# Designing a minibinder against Hcp1

A tryptophan on a target helix was the most distinctive residue of this site, lying beside a stretch of strands and loops. The target was a bacterial Hcp1 family type VI secretion system effector, and the binder was a helical miniprotein of 84 residues.

Target sequence: MASDIFLQIDGIKGESTDKDHSEWIEVLSFNWGVSQMASGSASSAGGGSTQRADFQDLSIVKELDSSSTLINKACWGGQHIDKVVLELNRAAGDKRQKYMEYKMENVIISSVSIGGGGGGIPTESVTFNYGKLTTTYTKQARKGGGGSGEVPAGWNLEENVHI

Starting binder: HESEEERRRREIRERWRTEFKPEFEREFRERRREFRRQGGEGNERQYYFRFLLQFFRRHGMGDFSEYREEFREAHQYIRRVVSQ

Co-folded model of the target and the binder:
């Protein structure tokens, strides 16, 4: 199957030749999560208190490509990145269509780990810490019907507020 | 001639070296001690990164792309201290 996951890092180009994602970074897999740290009794303990959710760094796995040295430099140097976008796509007839987007703002590349054996292109794990995260699901158009809709939700961790 | 905005940015960069950077380093070490005293629960890297962003905003450096070198220095300090 062709790549369904694309990553755009402001200022760092990848090697994708996908028509809609030219020079984006092609991604093999990703991982992200959030958990509520206190269960069951947060209202009495948490009235007016700080945020209780634990937001993971967003993690991706990719093959070594032309973005790799720039990603390493950005991580090593602690470079501020304005925006990083991760897109999930799926087949829709003759083309791929975005169904989910993770948009991160005020980003730092928090870690890079590369591994390889003797037989294939090395793979890299890259993690992103962010000040703001917006997730957007795009509903698929029904046959013969209307357009799709978007369902956004986001969090501004810098200001400890929901968006 | 230098615009008012350019002069403001130059003045902030000068204060980074002499005033804000030492303050950042002191506050970071206090925040790290506090985080560890509380048992260190949650995403430690995000806790420190959030502090960095808040510090920069508080001192007029919230336009982060205009203060890339200062930002880089602050993050490198965090990384250096945490790796000890």
């Amino acid at each position: 199957m062709a790549s369904d996951i694309f990553l755009q890092i402001d200022g760092i180009k990848g090697e994708s030749t996908d028509k809609d994602h030219s020079e984006w970074i092609e991604v093999l897999s990703f991982n992200w999560g959030v958990s509520q740290m206190a269960s069951g009794s947060a209202s009495s303990a948490g009235g007016g208190s700080t945020q209780r959710a634990d937001f993971q760094d967003l993690s991706i796995v990719k093959e070594l490509d032309s973005s790799s040295t720039l990603i390493n430099k950005a991580c090593w140097g602690g470079q501020h990145i304005d925006k990083v976008v991760l897109e999930l796509n799926r087949a829709a007839g003759d083309k791929r269509q975005k169904y989910m987007e993770y948009k991160m703002e005020n980003v730092i590349i928090s870690s890079v780990s590369i591994g390889g054996g003797g037989g294939g292109i090395p793979t890299e794990s890259v993690t992103f810490n962010y000040g703001k995260l917006t997730t957007t699901y795009t509903k698929q158009a029904r046959k013969g019907g209307g357009g799709s809709g978007e369902v956004p939700a986001g969090w501004n961790l810098e200001e400890n507020v929901h968006i | 001639h230098e615009s008012e905005e350019e002069r403001r940015r130059r003045e902030i960069r000068e204060r980074w070296r002499t005033e804000f950077k030492p303050e950042f380093e002191r506050e970071f070490r206090e925040r790290r001690r506090e985080f560890r005293r509380q048992g260190g629960e949650g995403n430690e890297r995000q806790y420190y990164f959030r502090f960095l962003l808040q510090f920069f905003r508080r001192h007029g450096m919230g336009d982060f792309s205009e203060y890339r070198e200062e930002f880089r220095e602050a993050h490198q300090y965090i990384r250096r201290v945490v790796s000890q």

Every structure and binding effect described here was predicted, and none was measured.

Let us get our bearings. The binder's second helix lay across target N106, I108, N129 and Y130 and reached a loop carrying L157 and E158. Its third helix met the target from C75 to H80, including our tryptophan, W76. From a binder loop, N43 hydrogen-bonded to target D54, F55 and D57. A script chose the substitutions, and each candidate was built from and compared with the best design so far, which we will call the reference.

## 1. R72Q

R72Q, in the binder's third helix, was predicted to weaken binding. The arginine had only grazed target G77, G78 and Q79, yet with the shorter, neutral glutamine the binder could not be placed reliably. Such light contacts did not explain the loss. The starting design remained the reference.

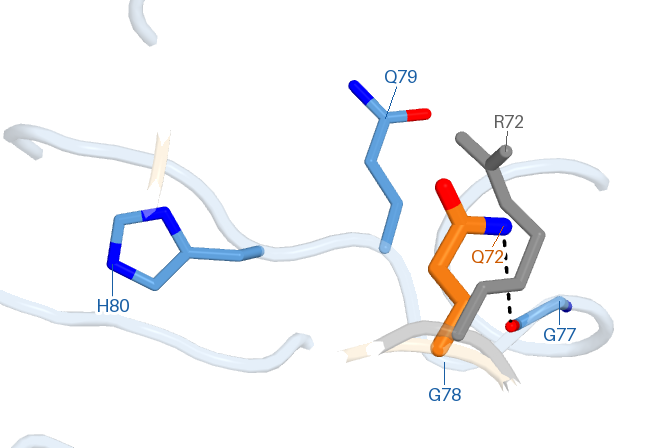
R72Q near target G77, G78, Q79 and H80, with the old side chain gray, the new one orange and target residues blue. The close-ups each come from a single predicted structure, whose polar contacts are dashed; only those that persist from model to model count as bonds in the text.

## 2. Q76R

One turn along the same helix, Q76R left predicted binding about the same. The glutamine had brushed target W76 and G77, and the arginine brushed only G77. A position so loosely engaged apparently had room for a longer, charged side chain but gained nothing from it. The reference kept its glutamine.

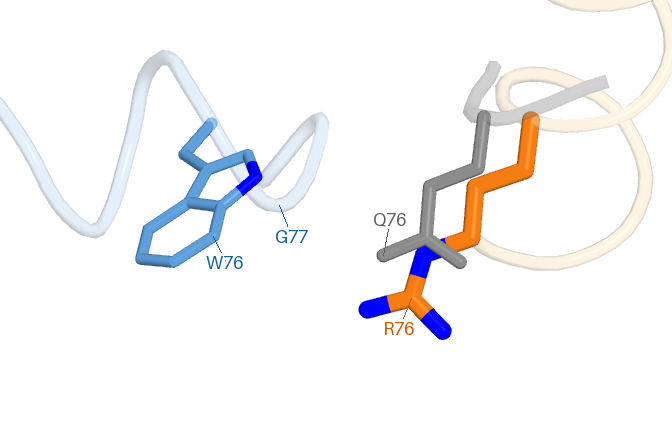
Q76R beside target W76 and G77.

## 3. F49W

In the second helix, F49W was predicted to weaken binding greatly. The phenylalanine had rested against target N106, I108, N129 and Y130, in the middle of the site. With tryptophan, no dependable bound arrangement emerged. One plausible reading was that the double ring needed more space than these residues left for it, and the candidate was set aside.

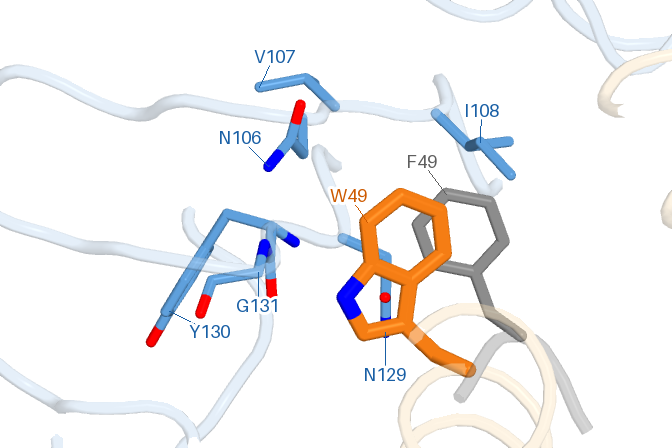
F49W among target N106, I108, N129 and Y130.

## 4. F71T

Back in the third helix, F71T was predicted to weaken binding and was dropped. The ring had leaned on target H80, whereas the threonine variant had no clear placement. Threonine, being short and polar, probably could not cover the histidine, and its branched side chain also tends to suit helices poorly.

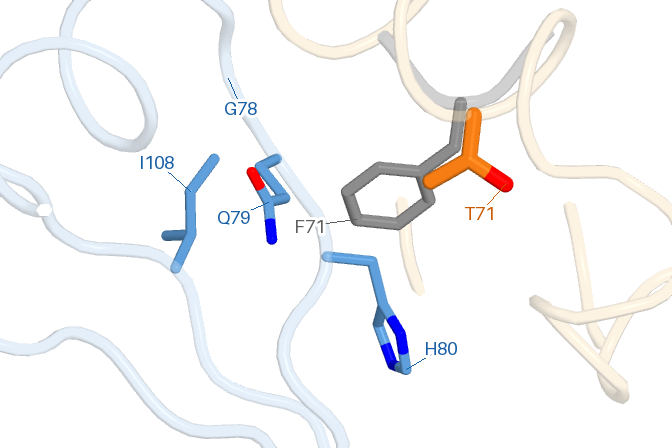
F71T near target G78, Q79, H80 and I108, with the variant laid onto the earlier design's pose.

## 5. H75E

The prediction for H75E, also in the third helix, was much weaker binding. The histidine had sat against target G78 and I108, and the glutamate version could not be positioned with confidence. Glycine and isoleucine offer little to compensate a buried negative charge, so the cost of stripping water from the carboxylate was a likely cause. Histidine stayed.

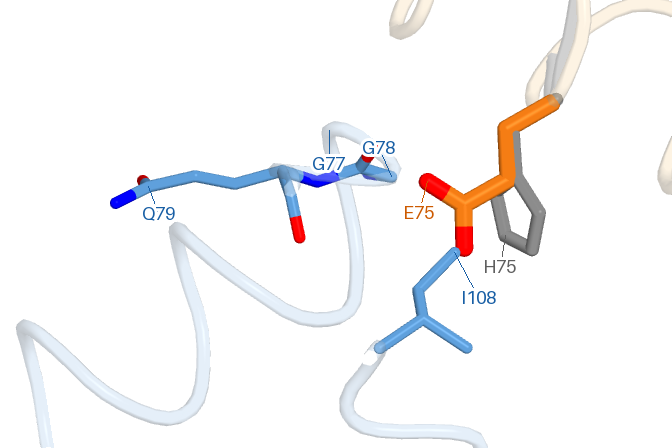
H75E, overlaid on the earlier design's pose, with target G77, G78, Q79 and I108.

## 6. R57H

R57H, in the second helix, was predicted to weaken binding. The arginine had formed a salt bridge with target E158. Histidine is shorter and mostly uncharged, so it presumably could not maintain that pairing, although the modelled complex was too uncertain to show this. The reference did not change.

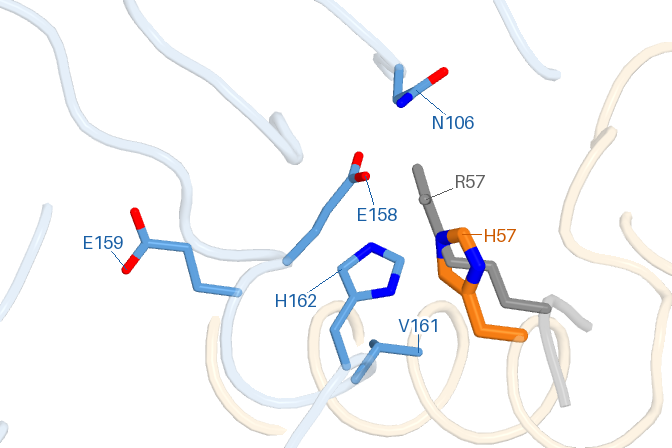
R57H near target N106, E158, E159, V161 and H162.

## 7. R79T

Shortening a third-helix side chain through R79T was predicted to weaken binding. The binder's arginine had hydrogen-bonded to the backbone of target C75 and W76 while lying against the tryptophan. The variant gave no trustworthy arrangement, and threonine probably lacked the reach for either job. It was not kept.

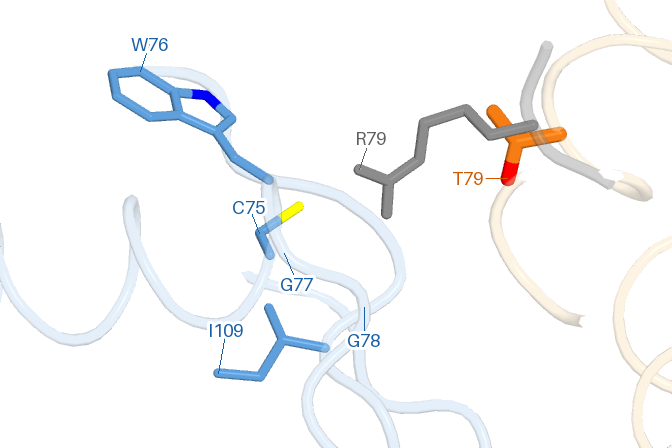
R79T facing target C75, W76, G77 and G78.

## 8. K21R, R45Q and R57Y

This candidate combined K21R in the first helix with R45Q and R57Y in the second, and it was predicted to weaken binding sharply. Binder K21 had made no consistent target contact. Binder R45, however, had hydrogen-bonded to the backbone of target S110 and, through its own backbone, to N129, while binder R57 had paired with target E158.

The new complex was uncertain and was discarded. Losing the salt bridge may have contributed, as with R57H, but the three substitutions could not be separated.

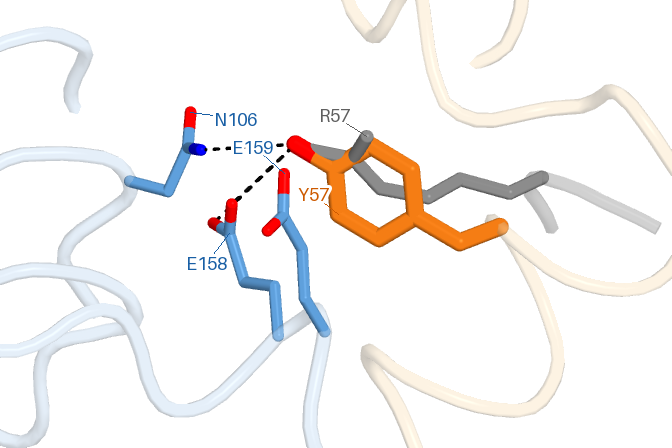
R57Y with target N106, E158 and E159.

## 9. R45H, Q54R and Q76N

Together, R45H and Q54R in the second helix and Q76N in the third were predicted to weaken binding greatly. Binder R45 had bonded to target S110 and N129, whereas binder Q54 had only skimmed target E158, and binder Q76 had skimmed target W76 and G77.

You might have expected a new arginine near a glutamate to help, but no reliable complex emerged to support such a pairing. No single substitution could be blamed, and none was retained.

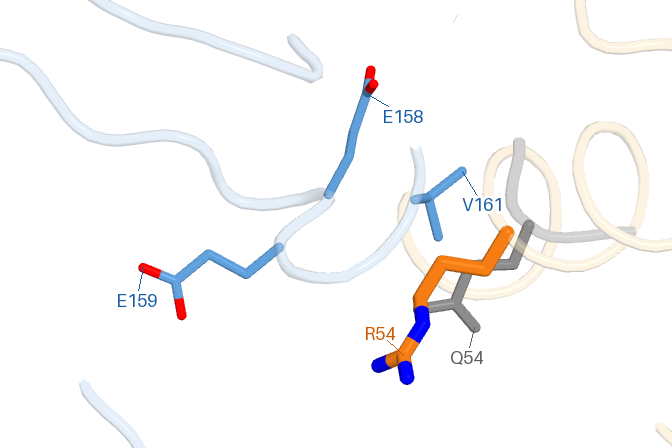
Q54R near target E158, E159 and V161.

## 10. R79F

R79F put a ring on the third helix and was predicted to weaken binding by a wide margin. The arginine's contacts with target C75 and W76 gave way to an unresolved placement. Phenylalanine could in principle stack on tryptophan, but its side chain cannot donate hydrogen bonds. Taken with R79T, this suggested that the position needed both reach and a donor, and the arginine stayed.

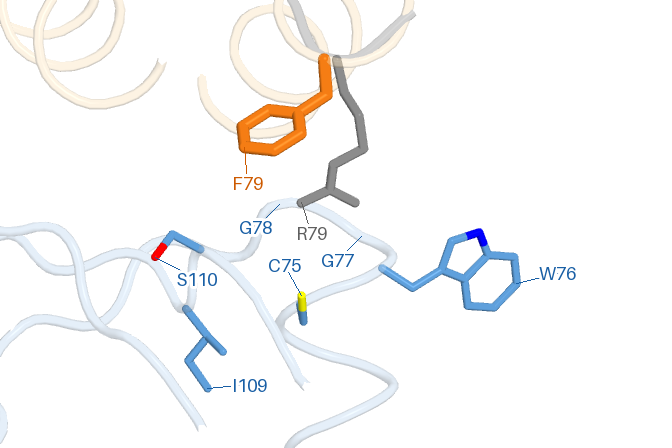
R79F laid onto the earlier design's pose, near target C75, W76, G77 and G78.

## 11. R57A, F64A and F71R

R57A in the second helix, F64A in the following loop and F71R in the third helix were jointly predicted to weaken binding severely. They removed the charge paired with target E158, the ring against target H80 and N106, and the other ring against H80. The binder had no convincing position afterward. Any of these losses could have mattered, and the starting design remained the reference.

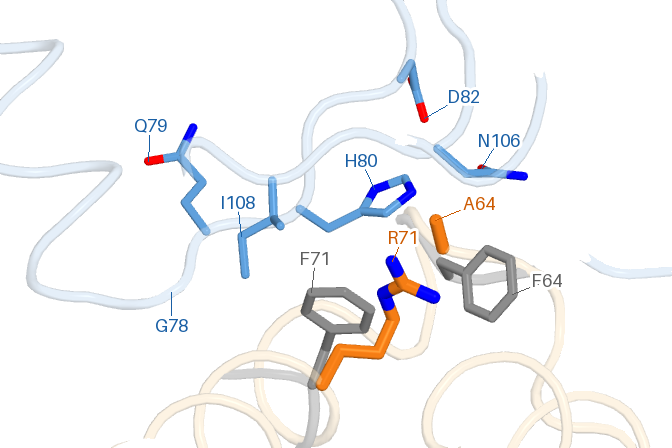
F71R and F64A, overlaid on the earlier design's pose, around target H80, D82, N106 and I108.

## 12. F49L

F49L, in the second helix, was predicted to strengthen binding. Leucine kept the contacts with target I108, N129 and Y130 and gave up N106, which binder L53 now touched. Binder R50 gained contact with target E158, though it also came near the like charge of target R52.

Remember that tryptophan had fared badly here. The pattern suggested that a smaller hydrophobic side chain let the helix settle more comfortably on the strands. This candidate became the reference.

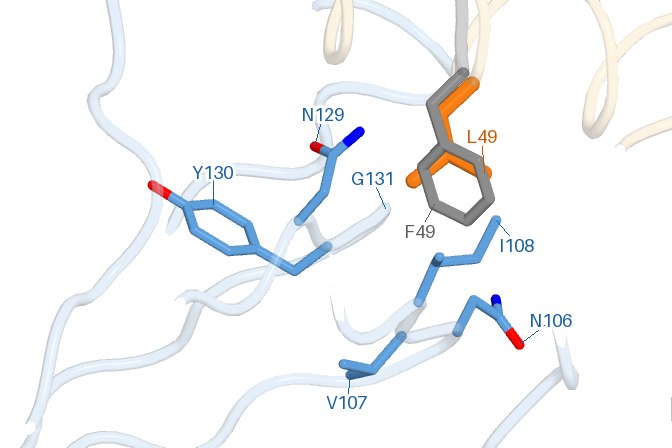
F49L among target N106, I108, N129 and Y130.

## 13. E73Q

On the new reference, the third-helix substitution E73Q was predicted to weaken binding greatly. The glutamate had made no lasting contact with the target, yet the variant could not be placed reliably, so the contacts offered no explanation. Perhaps the charge helped stabilize this arginine-rich binder. The glutamate was kept.

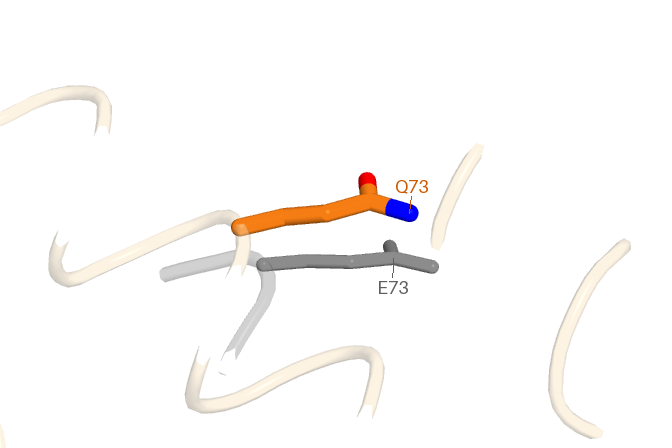
E73Q on the binder, with no target residue close enough to be drawn.

## 14. R72Q

R72Q, now in the presence of F49L, was predicted to weaken binding sharply. From the third helix, the arginine had made only glancing contact with target G77 and G78, and glutamine left the bound arrangement in doubt. Again, these contacts were too slight to account for the result. The F49L design stayed as the reference.

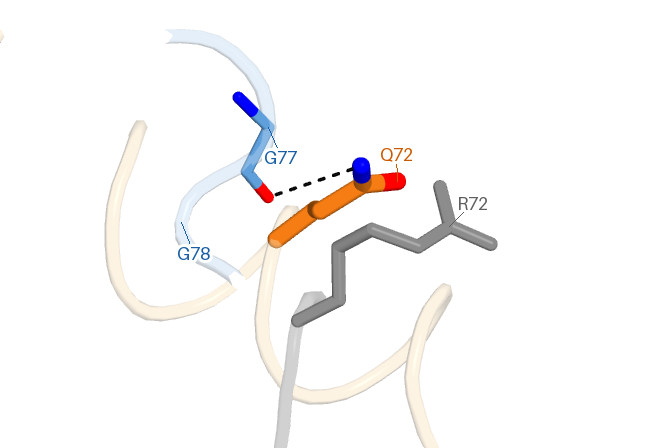
R72Q beside target G77 and G78.

## 15. R45S, R50H and R68Q

R45S and R50H in the second helix, together with R68Q in the third, were predicted to strengthen binding. In the reference, binder R45 had formed a salt bridge with target D57, touched S110 and bonded through its backbone to N129. Serine simply hydrogen-bonded to N129.

Binder H50 kept the contact with target L157, added a hydrogen bond to the backbone of Y130 and removed the positive charge near target R52. Binder Q68 exchanged a salt bridge with target D82 for contact with H80 and a hydrogen bond to its backbone. Meanwhile, binder Q46 shifted its packing from target L157 to N129 and Y130.

Reduced repulsion and new backbone bonds may have outweighed the lost salt bridges, though no substitution could be credited alone. All three entered the reference.

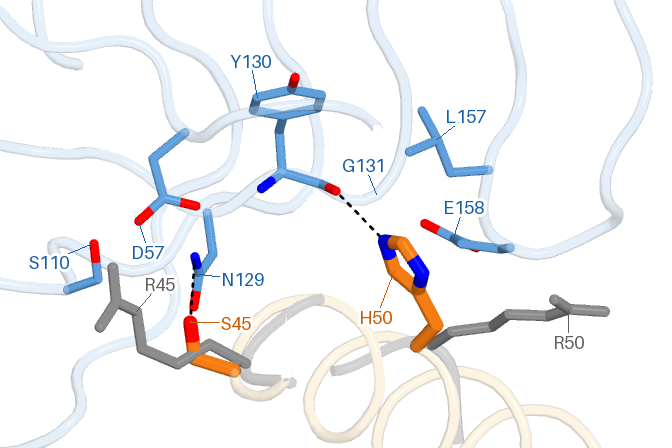
R50H and R45S with target D57, S110, N129, Y130, L157 and E158.

## 16. R72Q

Made on this updated reference, R72Q was predicted to strengthen binding. The arginine had rested on target G77, while glutamine lay against both G77 and Q79. Binder Q68, one turn away on the third helix, also gained contact with target Q79.

The same substitution had been unfavorable twice when binder position 68 held arginine. The neighboring glutamines may have fitted this loop together, although the changes at binder positions 45 and 50 could also have mattered. R72Q was carried forward.

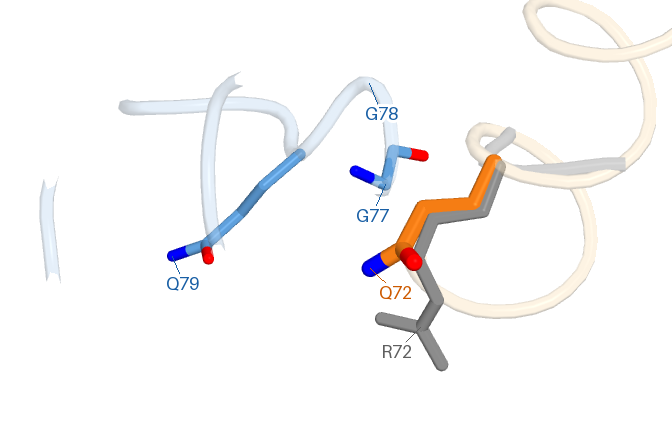
R72Q alongside target G77, G78 and Q79.

## What the predictions favored

The best design was candidate 16, carrying R45S, F49L, R50H, R68Q and R72Q. It was predicted to bind far more strongly than the starting design, with a confidently modelled interface.

Final binder: HESEEERRRREIRERWRTEFKPEFEREFRERRREFRRQGGEGNESQYYLHFLLQFFRRHGMGDFSEYQEEFQEAHQYIRRVVSQ

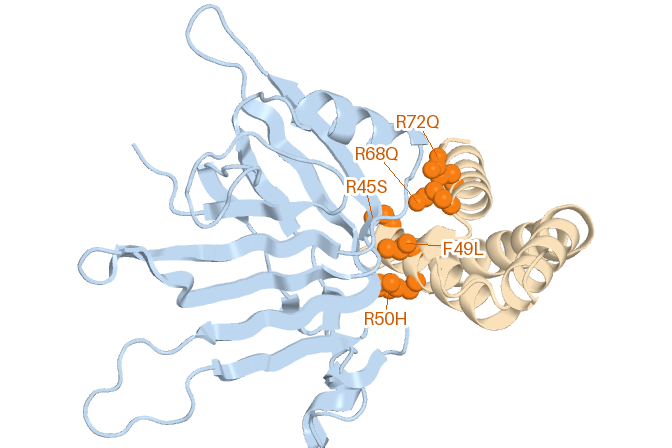
The whole final complex, with the target pale blue, the binder pale orange and side chains that differ from the start as orange spheres.

So what did this target want? At the center, the predictions favored a moderately sized hydrophobic residue, binder L49, against target I108, N129 and Y130. Nearby they favored rings, with binder F71 on target H80 and I108, and binder H75 on target G78 and I108. Toward the edges they favored long arginines, with binder R57 pairing with target E158 and binder R79 reaching the backbone of target C75 and W76.

Smaller polar residues were favored as a group at binder positions 45, 50 and 68, where they hydrogen-bonded to target N129, Y130 and H80. Glutamine at binder position 72 was favored only in their company. Binder N43, Q46, L53 and F64 also carried the interface, but none was tested alone.

The predictions argued against an oversized ring at binder position 49, a small polar residue at 71, a negative charge at 75, and giving up the arginines at 57 and 79. They also cautioned against treating a residue with little target contact as free to change, since binder E73 mattered without any steady contact, and the preference at position 72 depended on the rest of the design.